Designing a nanobody against a DinB-like protein

This site poses a problem of mixed chemistry. Its helices place greasy side chains near polar histidines, while the neighbouring strands and loops offer leucines, charged residues and backbone groups able to form hydrogen bonds. A binder has to fit the nonpolar surfaces without leaving buried polar groups unpartnered.

The target is a DinB-like domain-containing protein from Arcticibacter, possibly a single domain of it: MEKTFYTIKITRENFLKLISDLSIESLNEIPAGFKNNIIWNLGHIIASQQIICYEFTGNTPLIESQQISNYRNGTKPENFINSDELEVMKSNLLSTIDRTEIDLRNDLFEAFKPKLLQFGLKLENVKDAINYVPIHDAIHLGYSLALKRMINH

The starting binder is a 121-residue nanobody: QVQLQESGGGLVQAGGSLRLSCAASGRTDGVRIMGWYRQAPGKERELVATILDTGIIDYADSVRGRFTIARDNAKNTVYLQMNSLNPEDTAVYYCNADRFEGFDGIGNEYWGQGTQVTVSS

Every structure and every effect on binding described here is computed, and none has been measured. Residues are numbered sequentially along each chain, without an antibody numbering scheme. Mutations are always in the binder, mostly in its recognition loops, CDR1 to CDR3. Each candidate is built from and compared with the best design so far, called the reference, which is initially the starting binder.

Does E101G improve predicted recognition of the target? No, it worsens greatly. In CDR3, Glu101 rests against the target's Gly74 and hydrogen-bonds through its backbone to the target's Asn73. With glycine there, the complex has no reliable structure. Glycine could still make that bond, so the likelier costs are lost packing and a floppier loop.

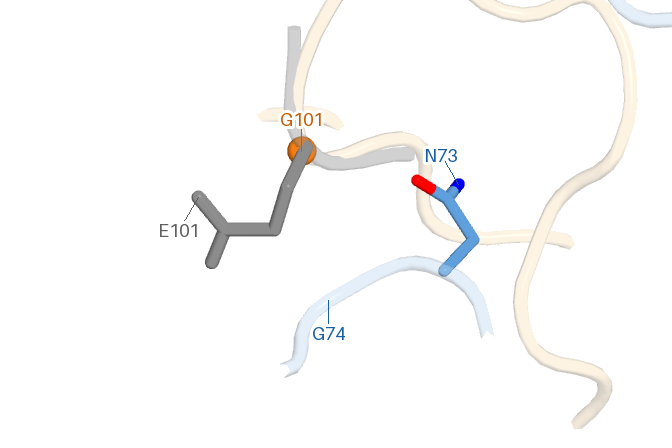
E101G near the target's Asn73 and Gly74, with the old side chain in gray, the new in orange and target residues in blue. Each close-up shows one of several predicted models, with close polar atoms joined by dashes; the text counts only contacts that most of the models share.

What is the predicted verdict on F100Q+F103W: a help, a hindrance or neither? A hindrance. These CDR3 phenylalanines lie against the target's Gln118 and Phe119, respectively, and the candidate's binding position is uncertain. Glutamine gives up a nonpolar ring and tryptophan needs more room, so either could be responsible.

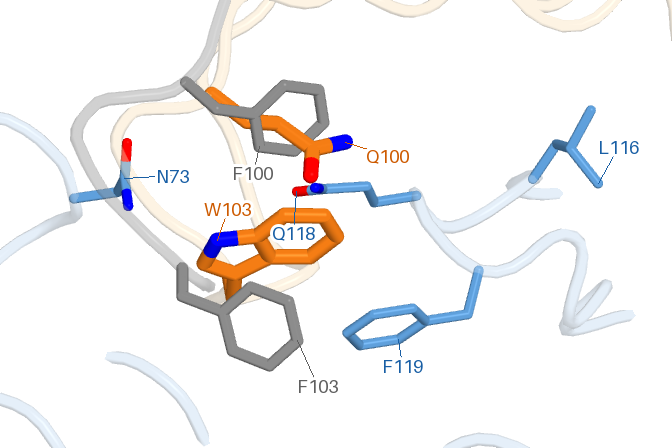
F100Q+F103W with the target's Asn73, Leu116, Gln118 and Phe119.

Is this binder improved by T50V+G105S+I106M+N108E? It appears not; predicted binding worsens sharply. Thr50 in CDR2 only grazes the target's Leu116, but the CDR3 residues are closely engaged. Gly105 makes backbone hydrogen bonds to the target's Gln118 and Tyr132, Ile106 packs against its Ile52 and Tyr132, and Asn108 bonds to its Arg72 and Asn73. No dependable arrangement emerges, and the blame cannot be divided.

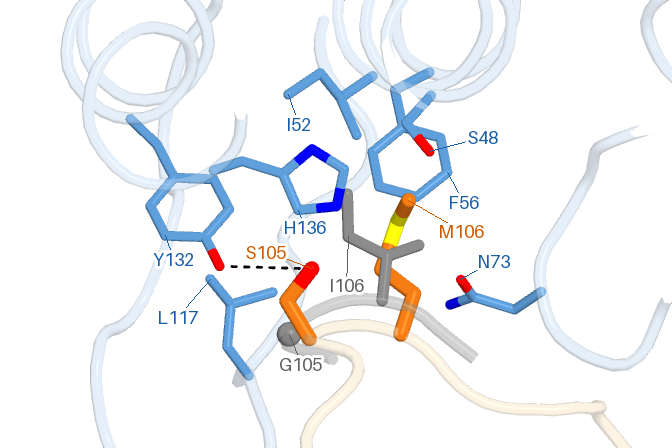
G105S and I106M among target residues including Ile52, Phe56, Tyr132 and His136.

How does the I33F+L52Y+F100I+G107D candidate compare with the reference in predicted affinity? It falls far short. Ile33 in CDR1, Leu52 in CDR2 and Phe100 in CDR3 all meet the target between Leu116 and Gln118, while Gly107 skims its Arg72 and Asn73. The candidate cannot be placed with confidence. The new aromatic rings may crowd the strand, or aspartate may distort CDR3.

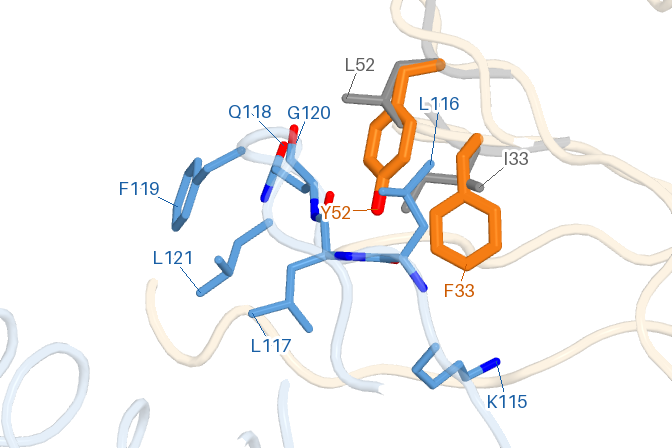
I33F and L52Y laid onto the earlier design's pose, beside target residues Lys115 to Leu121.

Does T50L+D98E improve predicted recognition? Yes, greatly. Leu50 settles against the target's Leu116, which threonine hardly reached, and Glu98 in CDR3 keeps the salt bridge to the target's Lys115 with a longer side chain. The binder's Ile106 trades the target's Tyr132 for Phe56, Lys115 and Leu117, while its Ile33 loses Leu117. Better nonpolar packing is a plausible cause, although neither mutation is tested alone. Both are carried into the new reference.

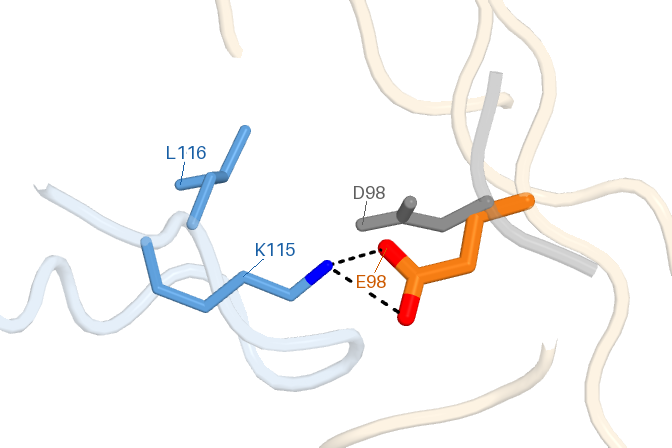
D98E with the target's Lys115 and Leu116.

Is E98H+D104G+G105D+I106L predicted to help, hinder or do neither? It is a major hindrance, and leaves no trustworthy model of the complex. Histidine removes the negative charge facing the target's Lys115. Glycine removes the carboxylate of Asp104, a residue that hydrogen-bonds to the target's His44, Asn73 and His136. Moving aspartate along to 105 does not rescue the candidate, which also reshapes the nonpolar side chain at 106. Any of these could contribute.

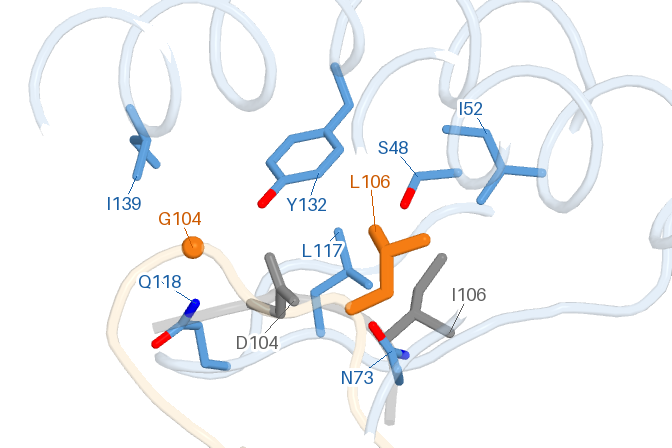
D104G and I106L near target residues including Ile52, Asn73, Gln118 and Tyr132.

Is the binder improved by R32K+L52N+I57T+F100L? It appears so; predicted binding strengthens. Asn52 exchanges packing on the target's Leu116 for a hydrogen bond to the backbone of Gln118. Position 57 in CDR2, previously without a steady contact, now bonds through its backbone to the target's Lys122. Lys32 in CDR1 and Leu100 stay against Gln118.

Elsewhere, the binder's Ile56 reaches the target's Gly120 and its Phe103 reaches Ile139. Its Gly105 switches its backbone bond from Gln118 to Lys115, and its Ile106 leaves Lys115 and Leu117. A closer polar match to the strand may explain the gain, though this candidate cannot apportion credit. All four mutations join the reference.

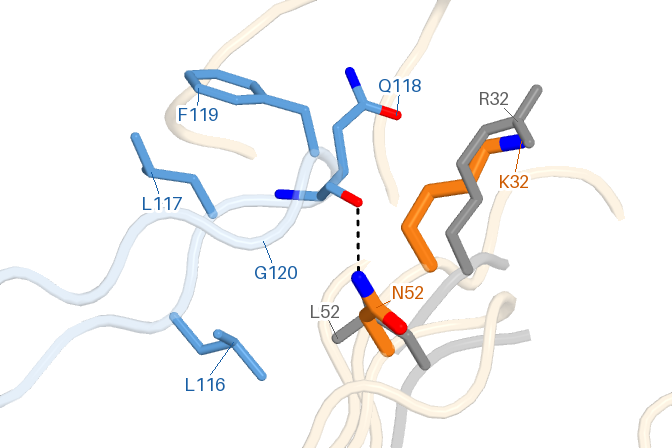
L52N and R32K along target residues Leu116 to Gly120.

How does I106S compare with the reference in expected affinity? It falls well short. The binder's Ile106 sits against Ile51, Ile52 and Phe56 on the target's helical surface, and with serine the binding arrangement becomes doubtful. A small polar side chain probably cannot cover this greasy patch. The earlier methionine and leucine came with other mutations, so whether they would serve is unknown.

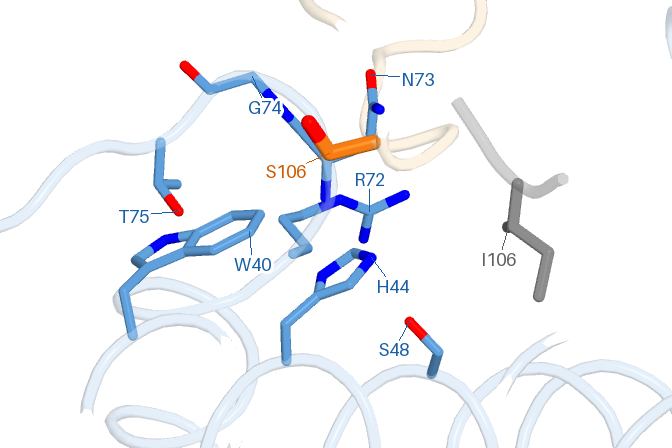
I106S laid onto the earlier design's pose, with target residues including His44, Ser48, Arg72 and Asn73.

Does G105R improve predicted recognition? No, it deteriorates badly, and no convincing complex forms in the prediction. Gly105 hydrogen-bonds to the target's Lys115 through its backbone. This stretch of CDR3 may have little room for a side chain or need a bend that glycine adopts easily, which would also fit the candidates carrying serine and aspartate here.

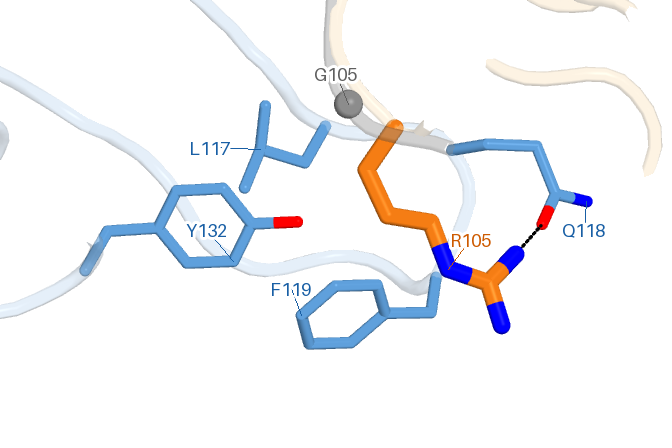
G105R with the target's Leu117, Gln118, Phe119 and Tyr132.

What is the computed verdict on L50Q+R99N+F103Y+G107Y? A severe hindrance, with the binder's placement unresolved. Glutamine puts a polar group against the target's Leu116, and tyrosine adds a hydroxyl to the ring that touches its Gln118, Phe119 and Ile139. Gly107, whose backbone now bonds to the target's Arg72, acquires a bulky side chain. Arg99 in CDR3 only brushes the target's Asn73, making it a less obvious suspect, but nothing is isolated.

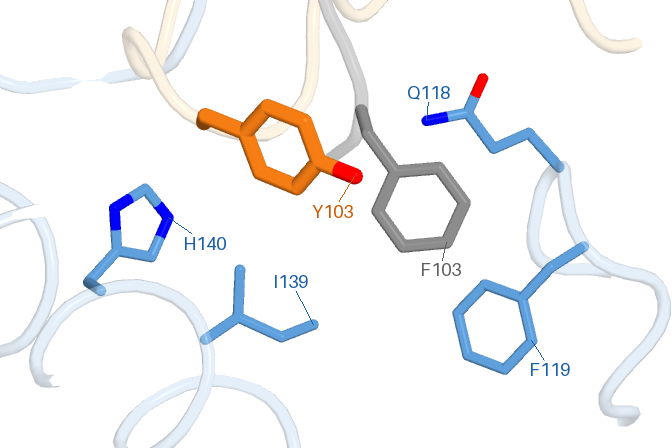
F103Y laid onto the earlier design's pose, with the target's Gln118, Phe119, Ile139 and His140.

Is the binder improved by N52L? It appears not; predicted binding worsens. The restored leucine packs against the target's Leu116 and Gln118 but cannot make asparagine's hydrogen bond to the Gln118 backbone. The binder's Ile33, Ile56 and Gly105 also lose their contacts with Leu116, Gly120 and Lys115, respectively. This single reversal supports a role for Asn52 in the earlier gain, perhaps by aligning the binder along the strand.

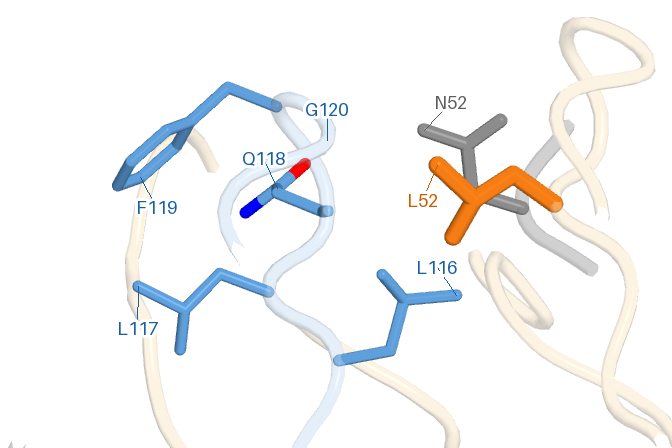
N52L beside target residues Leu116 to Gly120.

How does D58Y compare with the reference in predicted affinity? It outperforms it. Asp58 in CDR2 touches the target's Lys122 but also lies near its Glu124, a like charge. Tyrosine packs against Pro114, Lys122 and Glu124 and hydrogen-bonds to that glutamate. It probably both relieves repulsion and covers more surface. Tyr58 becomes part of the reference.

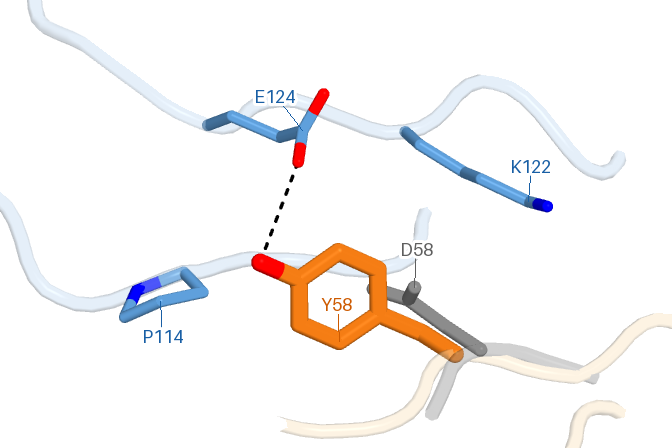
D58Y with the target's Pro114, Lys122 and Glu124.

Does G107A improve predicted recognition? No, it worsens greatly. The backbone hydrogen bond from Gly107 to the target's Arg72 dwindles to a slight touch. The binder's Phe103 stops packing against Gln118 and Phe119, and its Gly105 loses the bond to Lys115. New contacts with the target's Gln118, His136 and Lys115 do not compensate. Even a methyl group seems to upset the loop's shape, consistent with the candidates bearing aspartate or tyrosine here.

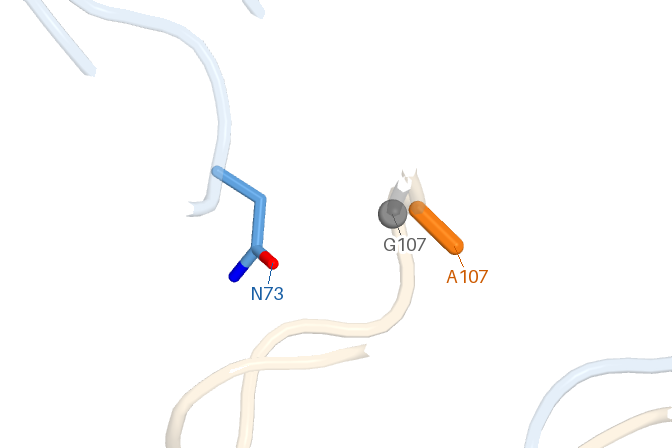
G107A next to the target's Asn73.

Is K32R+L50T+L100F+G105P a predicted help, a hindrance or neither? A large hindrance. The first three mutations restore starting residues: Arg32 hydrogen-bonds to the target's Gln118, Phe100 packs there, and Thr50 all but loses Leu116. Pro105 touches the target's Leu117, Tyr132 and His136 but lacks a backbone hydrogen to donate, and the bond to Lys115 disappears. So does the bond from the binder's Glu101 to Asn73. Both proline and the reversals may contribute.

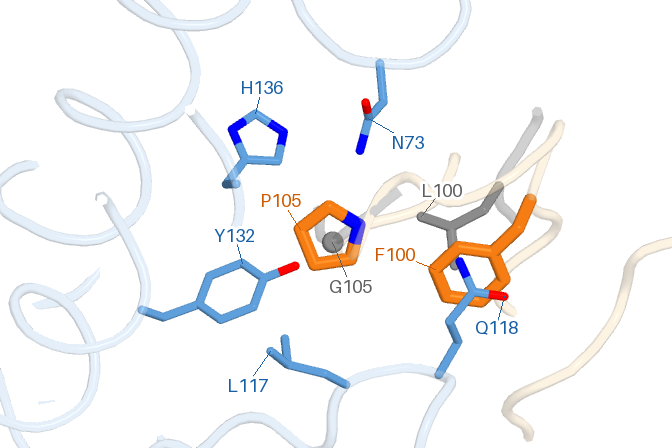
G105P and L100F with the target's Asn73, Leu117, Gln118, Tyr132 and His136.

Is the binder improved by I51V? It appears not; predicted binding hardly changes. The binder's Ile51 in CDR2 makes only glancing contact with the target's Leu116, as does valine. Removing a carbon at this marginal position seems to matter little, and the reference keeps isoleucine.

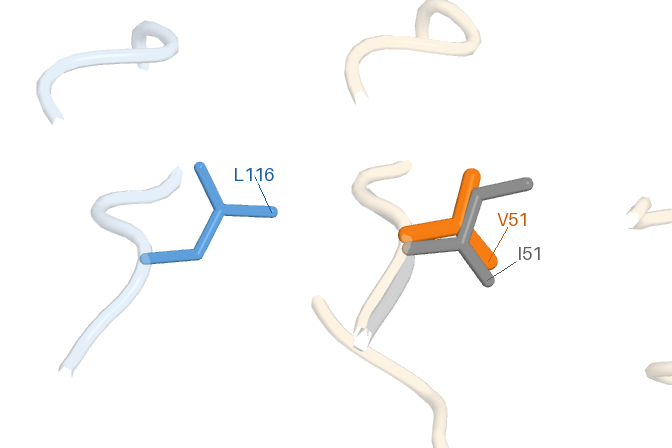
I51V near the target's Leu116.

How does I33G+Y58R+E101S+D104T compare with the reference in expected affinity? It falls far short, and its docking is uncertain. Glycine strips away the side chain resting on the target's Leu116, while arginine replaces a well-packed ring with a positive charge near both Lys122 and Glu124. Serine shortens the residue over the target's Gly74, and threonine removes the carboxylate facing its histidines. These possible costs cannot be separated.

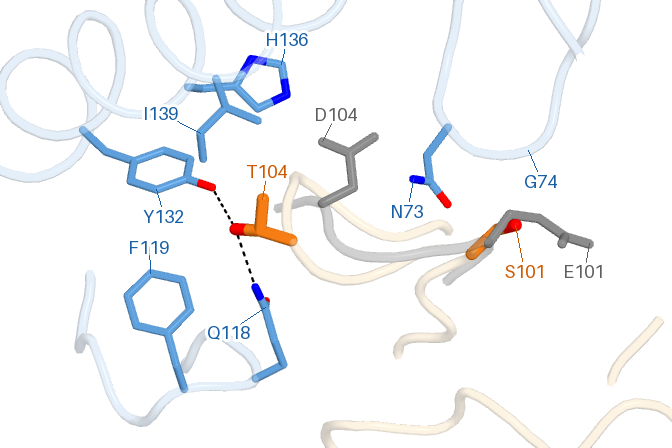
E101S and D104T with target residues including Asn73, Gly74, Gln118 and His136.

Does L50T+F103D+G105P+N108D improve predicted recognition? No, it is much poorer, with no credible bound arrangement. Threonine shortens the side chain facing the target's Leu116, Asp103 brings charge to its nonpolar Phe119 and Ile139, and proline constrains CDR3. Asp108 might attract the target's Arg72, but its side chain cannot donate a hydrogen bond to the Asn73 backbone as asparagine can. No single culprit is established.

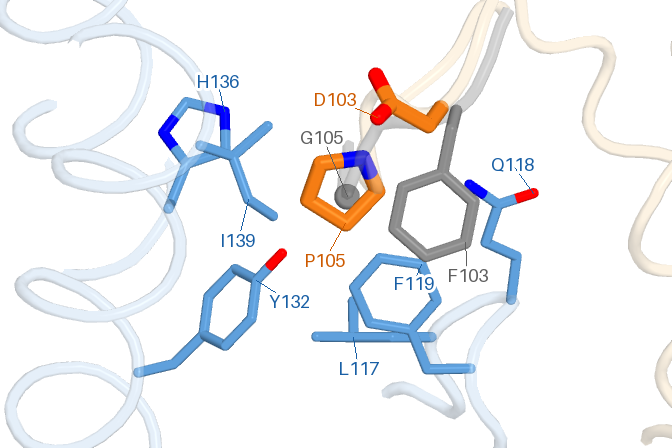
F103D and G105P near target residues including Phe119, Tyr132, His136 and Ile139.

What is the predicted verdict on I51V+I56T? Neither help nor hindrance, really. The binder's Val51 again grazes the target's Leu116. In CDR2, Thr56 gives up isoleucine's packing against the target's Gly120 for faint contacts, and the binder's Ile33 slips off Leu116. These contacts appear dispensable here, and the reference is unchanged.

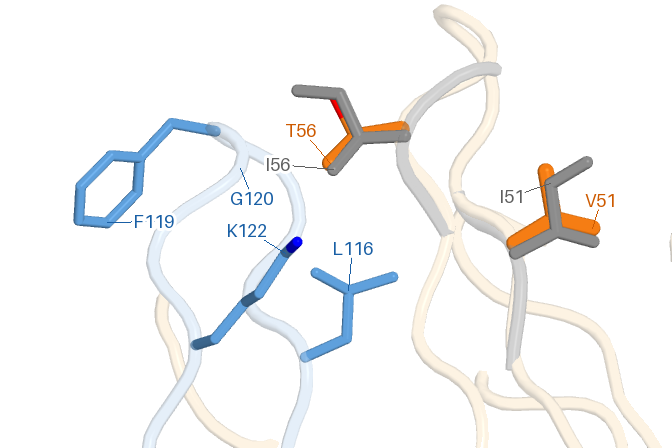
I51V+I56T with the target's Leu116, Phe119, Gly120 and Lys122.

The best design overall carries R32K+T50L+L52N+I57T+D58Y+D98E+F100L. Its modelled interface is confident, and it is predicted to bind far better than the starting nanobody.

Its sequence is: QVQLQESGGGLVQAGGSLRLSCAASGRTDGVKIMGWYRQAPGKERELVALINDTGITYYADSVRGRFTIARDNAKNTVYLQMNSLNPEDTAVYYCNAERLEGFDGIGNEYWGQGTQVTVSS

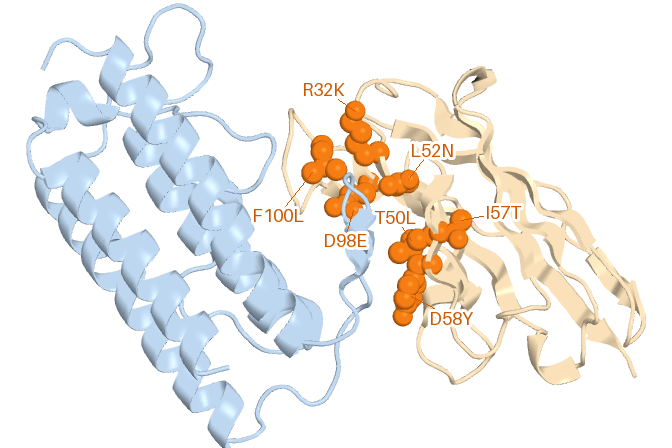
The whole final complex, with the target in pale blue, the binder in pale orange and side chains that differ from the start as orange spheres.

What does this target want from a binder? In CDR3, the predictions favor Glu101 against the target's Gly74, glycines at 105 and 107, and a sizeable nonpolar residue such as Ile106 against the target's Ile51, Ile52 and Phe56. Along the strands, they favor Asn52 bonding to the target's Gln118 backbone and Tyr58 covering its Pro114, Lys122 and Glu124. Single mutations support each of these choices.

With less certainty, because they change only in groups, the predictions favor Leu50 on the target's Leu116, Glu98 opposite its Lys115, Phe103 on its Phe119 and Ile139, Asp104 facing its His44 and His136, and Asn108 beside its Arg72 and Asn73. The binder's positions 51 and 56 tolerate the modest changes tried. The predictions argue against adding side chains at 105 or 107, putting glycine at 101 or a small polar residue at 106, replacing Asn52 with leucine, or placing a negative charge beside the target's Glu124.